# Fitting a helical minibinder to UPF0122 protein NDGK_01802

The surface covered by this binder is a mostly helical patch on UPF0122 protein NDGK_01802, from Eubacteriales. It brings together aromatic and aliphatic side chains, several charged residues and the C-terminal end of the target chain. Nothing here was measured in an experiment: the structures and the effects on binding are all computed predictions.

Target sequence: MERILEQTLLYDFYGELLTDHQKQIYQDVVFNDYSYSEVAEIQGISRQGVHDLIRRCDKILTGYEQKLHLVERFMKMKAMAEQMNQLTKTYIRTRQEALLSEMEEVSEQILKQV

Starting binder, 75 residues: DDDDDDDDDDDEEEVFRDLRKVLKAAKKRYKKTKAAVAKGGGGDSKAALKRLRFLRFPVLFLLLVEDRYLERAAQ

Co-folded model of the target and the binder:
Amino acid sequence: MERILEQTLLYDFYGELLTDHQKQIYQDVVFNDYSYSEVAEIQGISRQGVHDLIRRCDKILTGYEQKLHLVERFMKMKAMAEQMNQLTKTYIRTRQEALLSEMEEVSEQILKQV
Amino acid sequence: DDDDDDDDDDDEEEVFRDLRKVLKAAKKRYKKTKAAVAKGGGGDSKAALKRLRFLRFPVLFLLLVEDRYLERAAQ
């Protein structure tokens, strides 16, 4: 799994639950490509302080994910929606009745994720 | 919010409350991004529009999750 994509989704789902200070530093480091040293300079704190704050934010975000699994379920849903799209297009082109059973199976898996 | 009941005997309620917090947060982020796209213009609006389109799907997914959670709780 691509780690930066996972961090992006964790922040998208759970990031508003961080404090304003945590959100600013996390966004600067993870999404705006500031180094820890640059953020430390801007915020007037130590580089280790920035590192500790990022680790705490990661712990908070992954803690919610460990309870709710929303990122995992969303990623599975997105993959299955893409699969459904391909099955539908193939069915329209070929009219193969077996594809309807495959579409039904994908639909059931989608419902398990929601 | 108005009905905050974070008492010690609320383990199942804590899970449900976390889900509601997440949904509220996702809606807030989506609305904030939508407002930025509407107020903005120029070059930064393309990045904001791309971001807005991406955030729409997490919000829709969370609405479905909430709906299914309420169905399961009702048994």

On the target, the hydrophobic part of the patch includes F13, L68, L70, F74 and M77, and the charged part includes D12, E16, K23, K67 and R73. Each variant was made from the best design available at that point, called the baseline.

## 1. P58I

The first replacement put isoleucine in place of P58, in binder helix 2. The starting design could not be placed reliably on the target, so the proline had no contacts to assign.

The variant was predicted to bind far better and became the baseline. I58 rested against target D12, F13 and F74. Proline lacks the backbone NH needed for helical hydrogen bonding, so the replacement probably steadied the helix while supplying a hydrophobic partner for the aromatic rings.

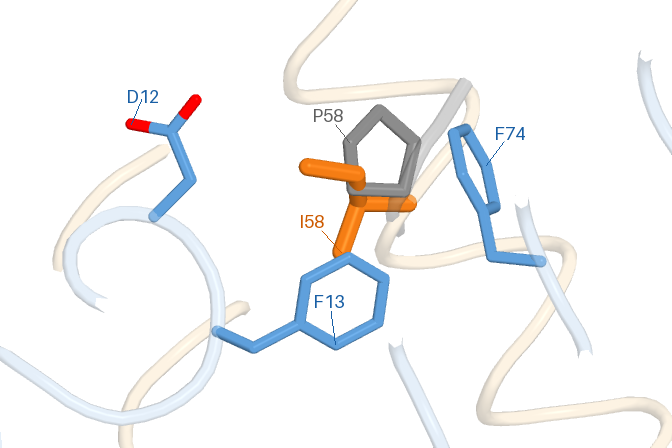
P58I beside target D12, F13 and F74, with the old side chain in gray, the new one in orange and the target residues in blue. The close-ups each come from a single predicted structure, whose polar contacts are dashed; the discussion ignores those that don't recur across predictions.

## 2. A38R

A38, in binder helix 1, had no consistent contact with the target and was changed to arginine. Predicted binding was about the same, and the baseline stayed. The arginine found no lasting partner either, presumably because this position lay too far from the interface.

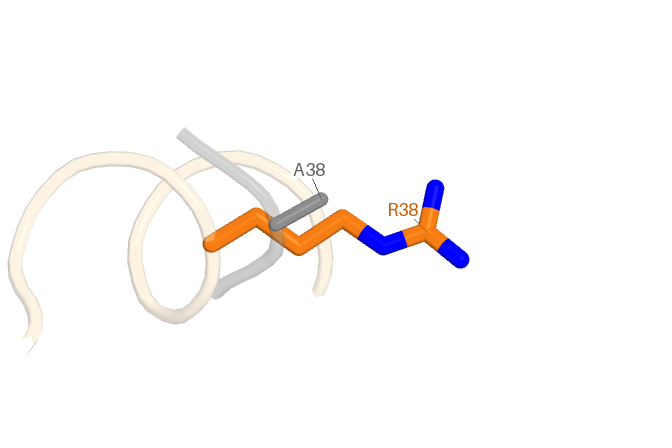
A38R, with no target residue near enough to be drawn.

## 3. V15I

Binder V15 lay against target K67 from helix 1, and isoleucine enlarged it by one carbon. This variant was predicted to bind about as well as the baseline and was not kept. I15 only grazed target L68, which suggests that one minor contact had been traded for another.

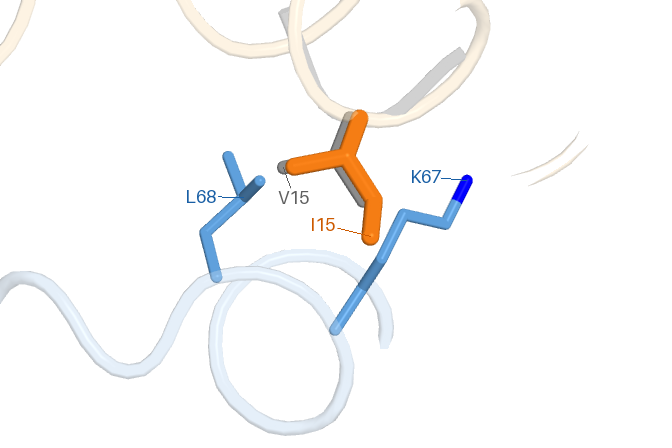
V15I near target K67 and L68.

## 4. D7Y and F57S

Two binder replacements came together. D7, in helix 1, had no regular target partner, while F57, in helix 2, touched target F74 and M77.

The pair was predicted to bind more tightly, and both were carried forward. Y7 remained unengaged, and S57 kept the contact with F74 but not M77. The smaller side chain may have eased crowding, or the tyrosine may have reduced repulsion within the binder's acidic N-terminal stretch. The contacts did not explain the gain, and neither replacement was tested alone.

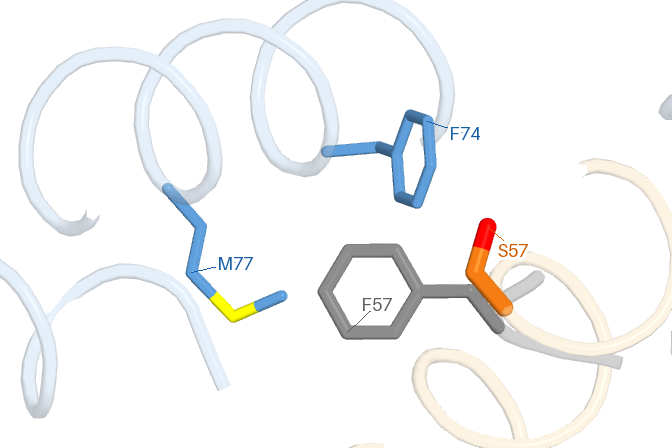
F57S with target F74 and M77.

## 5. K32A

In binder helix 1, K32 formed a salt bridge with target E16 while sitting near the like charge of target K23. Cutting it back to alanine left predicted binding essentially unchanged, so the lysine stayed. A32 made no persistent target contact. Losing an attraction and a repulsion together may have roughly cancelled out.

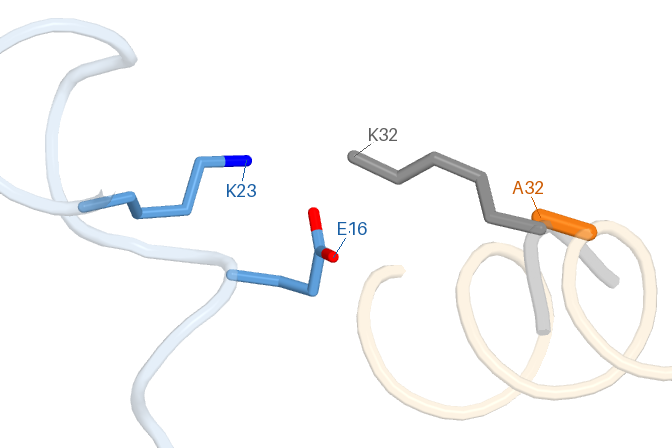
K32A with target E16 and K23.

## 6. D18A and Y69E

Binder D18, in helix 1, touched target K67 and L68 and formed a salt bridge with that lysine. It became alanine, while Y69, a helix 2 residue without a stable target contact, became glutamate.

The variant was predicted to bind far more weakly and was discarded. A18 still touched L68, but the salt bridge was gone, and E69 did not engage the target. The lost charge pair is a plausible cause, although Y69E could also have affected the binder's own fold or charge balance.

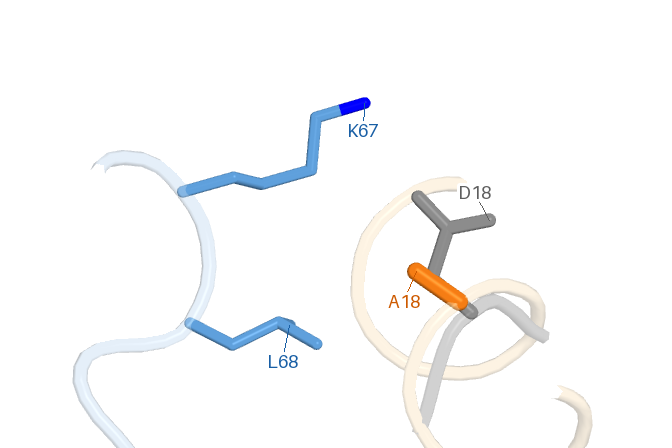
D18A with target K67 and L68.

## 7. L62N

L62, in binder helix 2, sat against target F13 and L70. With asparagine there, the design was predicted to bind much worse, and leucine was retained.

N62 only brushed those residues. Elsewhere, binder F61 lost its packing against target F13 and L70, and binder E14 its packing against K67, while binder L19 and V22 picked up target L68. A polar amide was probably a poor match for this hydrophobic spot, and the effect seems to have spread across the interface.

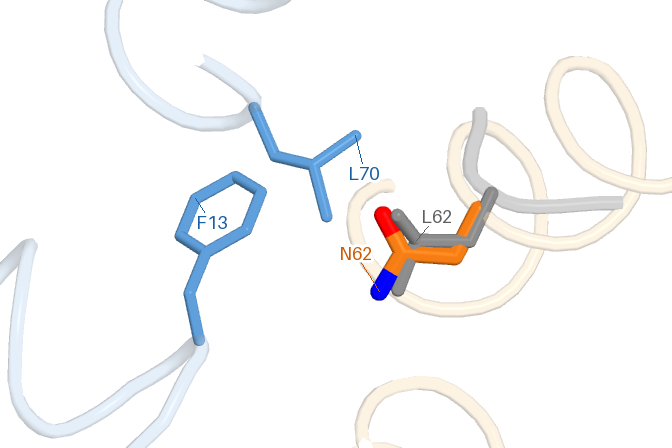
L62N with target F13 and L70.

## 8. D18A and A35K

This variant again replaced binder D18, the neighbour of target L68 and salt-bridge partner of K67, with alanine. It also introduced lysine at A35, a helix 1 position with no sustained target contact.

It was predicted to bind worse and was dropped. A18 kept only L68, and K35 found no partner. Target D12 was now touched by binder F54 instead of L55, and binder V65 reached target V114. The setbacks in both D18A variants point to a useful salt bridge at position 18, though neither isolated that replacement.

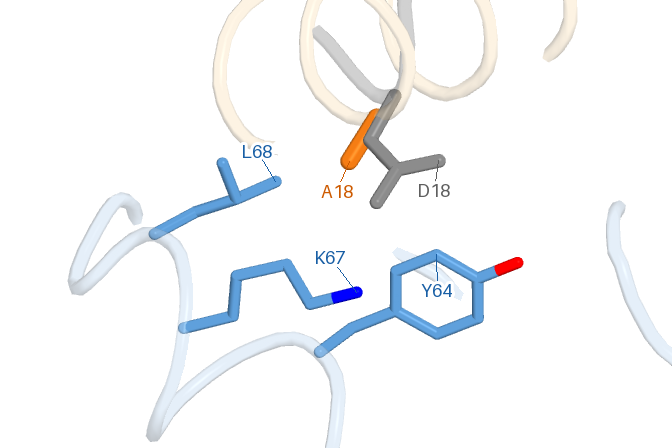
D18A with target Y64, K67 and L68.

## 9. F61E

The ring of F61, in binder helix 2, nestled among target F13, L70, R73, F74 and M77. Exchanging it for glutamate gave a variant predicted to bind far more weakly, so the baseline stood.

E61 kept only F13. Binder E14, V22 and A25 lost their packing against target K67, L70 and L17, respectively. Binder F54 gained target D12, and binder R68 came near the like charge of target R73. The likely problem was losing a broad nonpolar surface and putting a charge in a largely hydrophobic site.

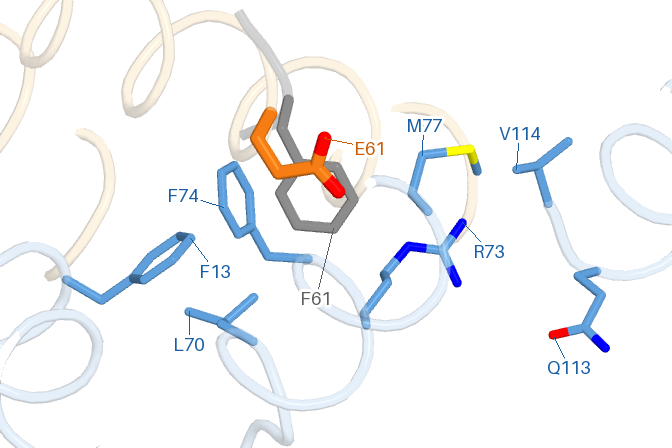
F61E among target F13, L70, R73, F74, M77, Q113 and V114.

## 10. E14D

E14, in binder helix 1, lay along target K67 and formed a salt bridge with it. Shortening it to aspartate made no real difference to predicted binding, and the change was not adopted. D14 kept the salt bridge without the packing, and binder V65 gained contact with target V114. The extra length of glutamate apparently mattered little.

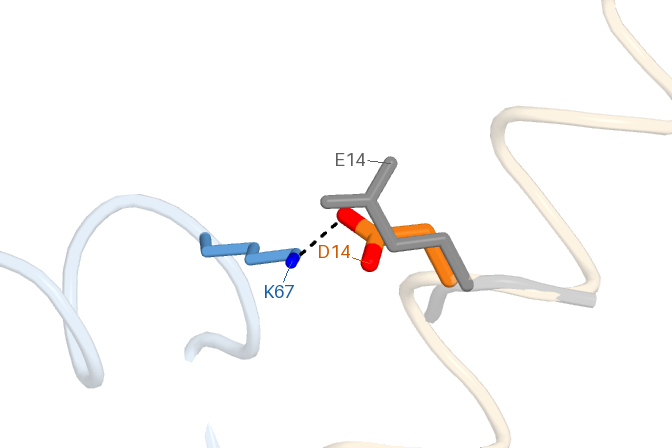
E14D with target K67.

## 11. R29H

Binder R29, in helix 1, touched target Y11 and E16 and formed a salt bridge with D12. With histidine in its place, the variant was predicted to bind better and became the new baseline.

H29 fitted against Y11 and D12 and made a hydrogen bond to D12. Nearby, binder K28 gained a salt bridge with target E16, and binder K32 settled against that same glutamate. The compact ring may have preserved a polar link to D12 while leaving the lysines more room around E16.

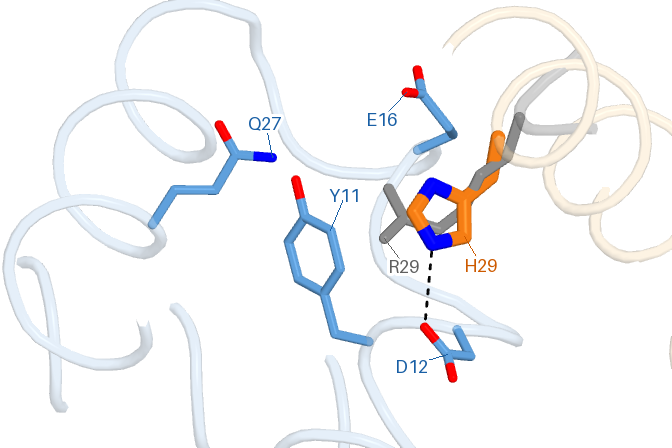
R29H with target Y11, D12, E16 and Q27.

## 12. F61V

In this baseline, binder F61 contacted target F13, R73, F74, M77 and V114. Valine made the position smaller while keeping it nonpolar.

The variant was predicted to bind far worse and was set aside. V61 reached only F74 and M77. Binder V65 gained target R73, and binder H29 lost target Y11. Hydrophobic character alone seemed insufficient, probably because valine could not span the site as the ring had.

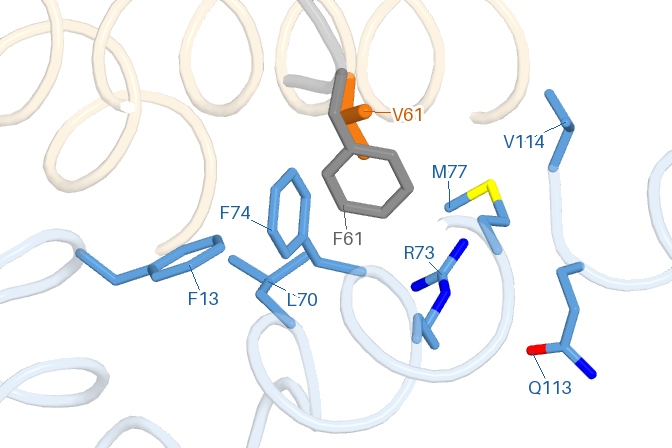
F61V among target F13, L70, R73, F74, M77, Q113 and V114.

## 13. K28E

K28, in binder helix 1, leaned on target E16 and formed a salt bridge with it, close to the positive charge of target K23. Glutamate reversed its charge.

The design was predicted to bind about as tightly as before, and K28 remained. E28 still touched E16, without the salt bridge. As at position 32, having opposite target charges nearby may have left little net preference.

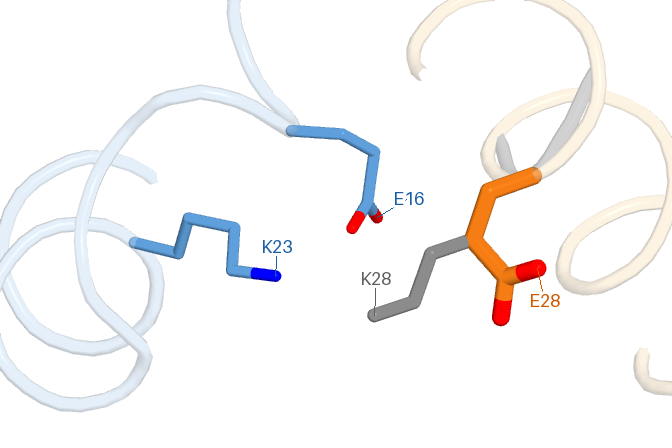
K28E with target E16 and K23.

## 14. E14Q and R68F

Binder E14, salt-bridged to target K67, became glutamine. In helix 2, binder R68, which touched target V114, became phenylalanine.

Predicted binding held about level, and neither replacement was kept. Q14 lost regular contact with the target, while F68 stayed against V114. Binder R72 gained a hydrogen bond to the V114 backbone, and binder F61 lost contact with V114. Both positions may be tolerant, or a loss at one may have offset a gain at the other.

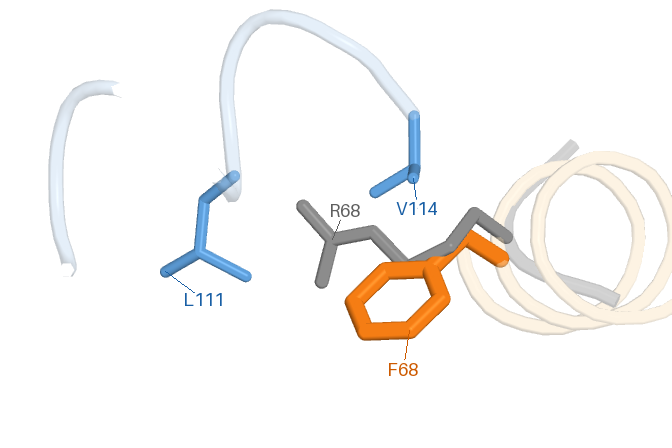
R68F with target L111 and V114.

## 15. F61L and R72E

Leucine replaced binder F61, which lay among target F13, R73, F74, M77 and V114. Further along helix 2, glutamate replaced R72, which only skimmed V114.

This combination was predicted to bind much more weakly and was rejected. No reliable binding arrangement emerged, so new contacts could not be assigned. Loss of the ring would fit the other results at position 61, but R72E may have contributed too.

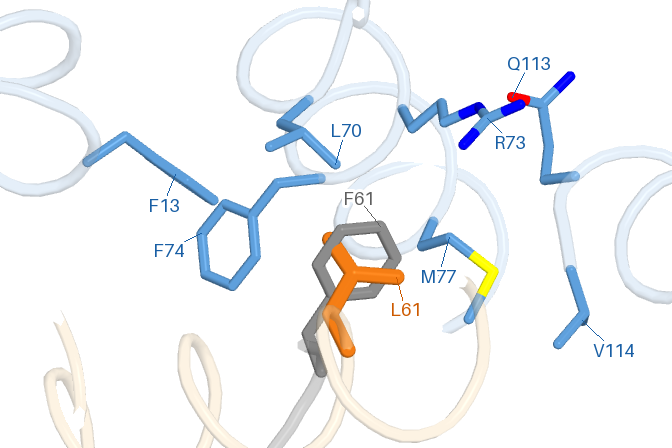
F61L with target F13, L70, R73, F74, M77, Q113 and V114.

## 16. L62Y

Binder L62, still against target F13 and L70, was enlarged to tyrosine. The variant was predicted to bind far worse, leaving the baseline in place.

Y62 touched the same residues and added a hydrogen bond to the F13 backbone. Binder K21 gained contact with target L17 and a hydrogen bond to target Y64. However, binder K28 lost its salt bridge with target E16, and binder F61 lost target V114. The bulkier side chain may have shifted how the helices sat. Taken with L62N, this suggests a site suited to leucine's size and nonpolar character.

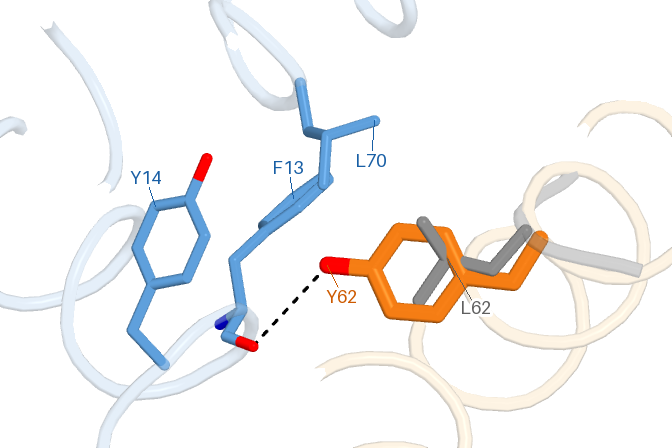
L62Y with target F13, Y14 and L70.

## The resulting design

The best design overall was variant 11, carrying D7Y, R29H, F57S and P58I. It was predicted to bind far better than the starting binder, with a confidently modelled interface.

Final sequence: DDDDDDYDDDDEEEVFRDLRKVLKAAKKHYKKTKAAVAKGGGGDSKAALKRLRFLRSIVLFLLLVEDRYLERAAQ

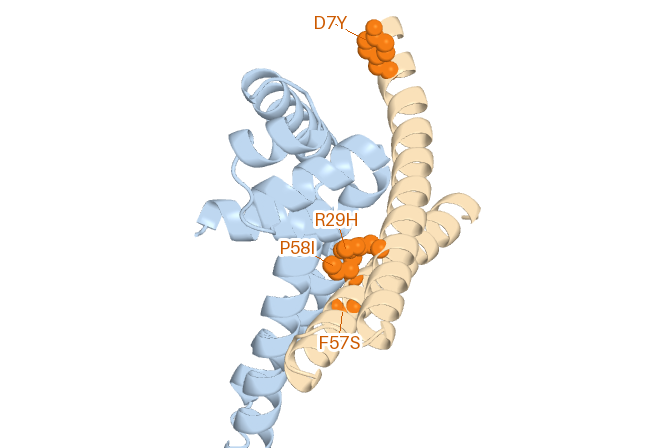
The whole final complex, with the target in pale blue, the binder in pale orange and the side chains that differ from the start as orange spheres.

## What this target wants from a binder

The predictions favored a hydrophobic face on binder helix 2, with I58, F61 and L62 covering the target around F13, L70, F74 and M77. They preferred isoleucine to proline at 58, a full aromatic ring at 61 and a medium-sized nonpolar side chain at 62. Serine at 57 was favored in combination with tyrosine at 7.

On binder helix 1, they favored histidine at 29 against target Y11 and D12, and probably an acidic residue at 18 to pair with target K67. The replacements tried at binder positions 14, 15, 28, 32, 38 and 68 made little predicted difference, even when a salt bridge disappeared.

The predictions argued against interrupting helix 2 with proline, shrinking or charging position 61, and putting a polar or bulky residue at 62, even one that added a hydrogen bond.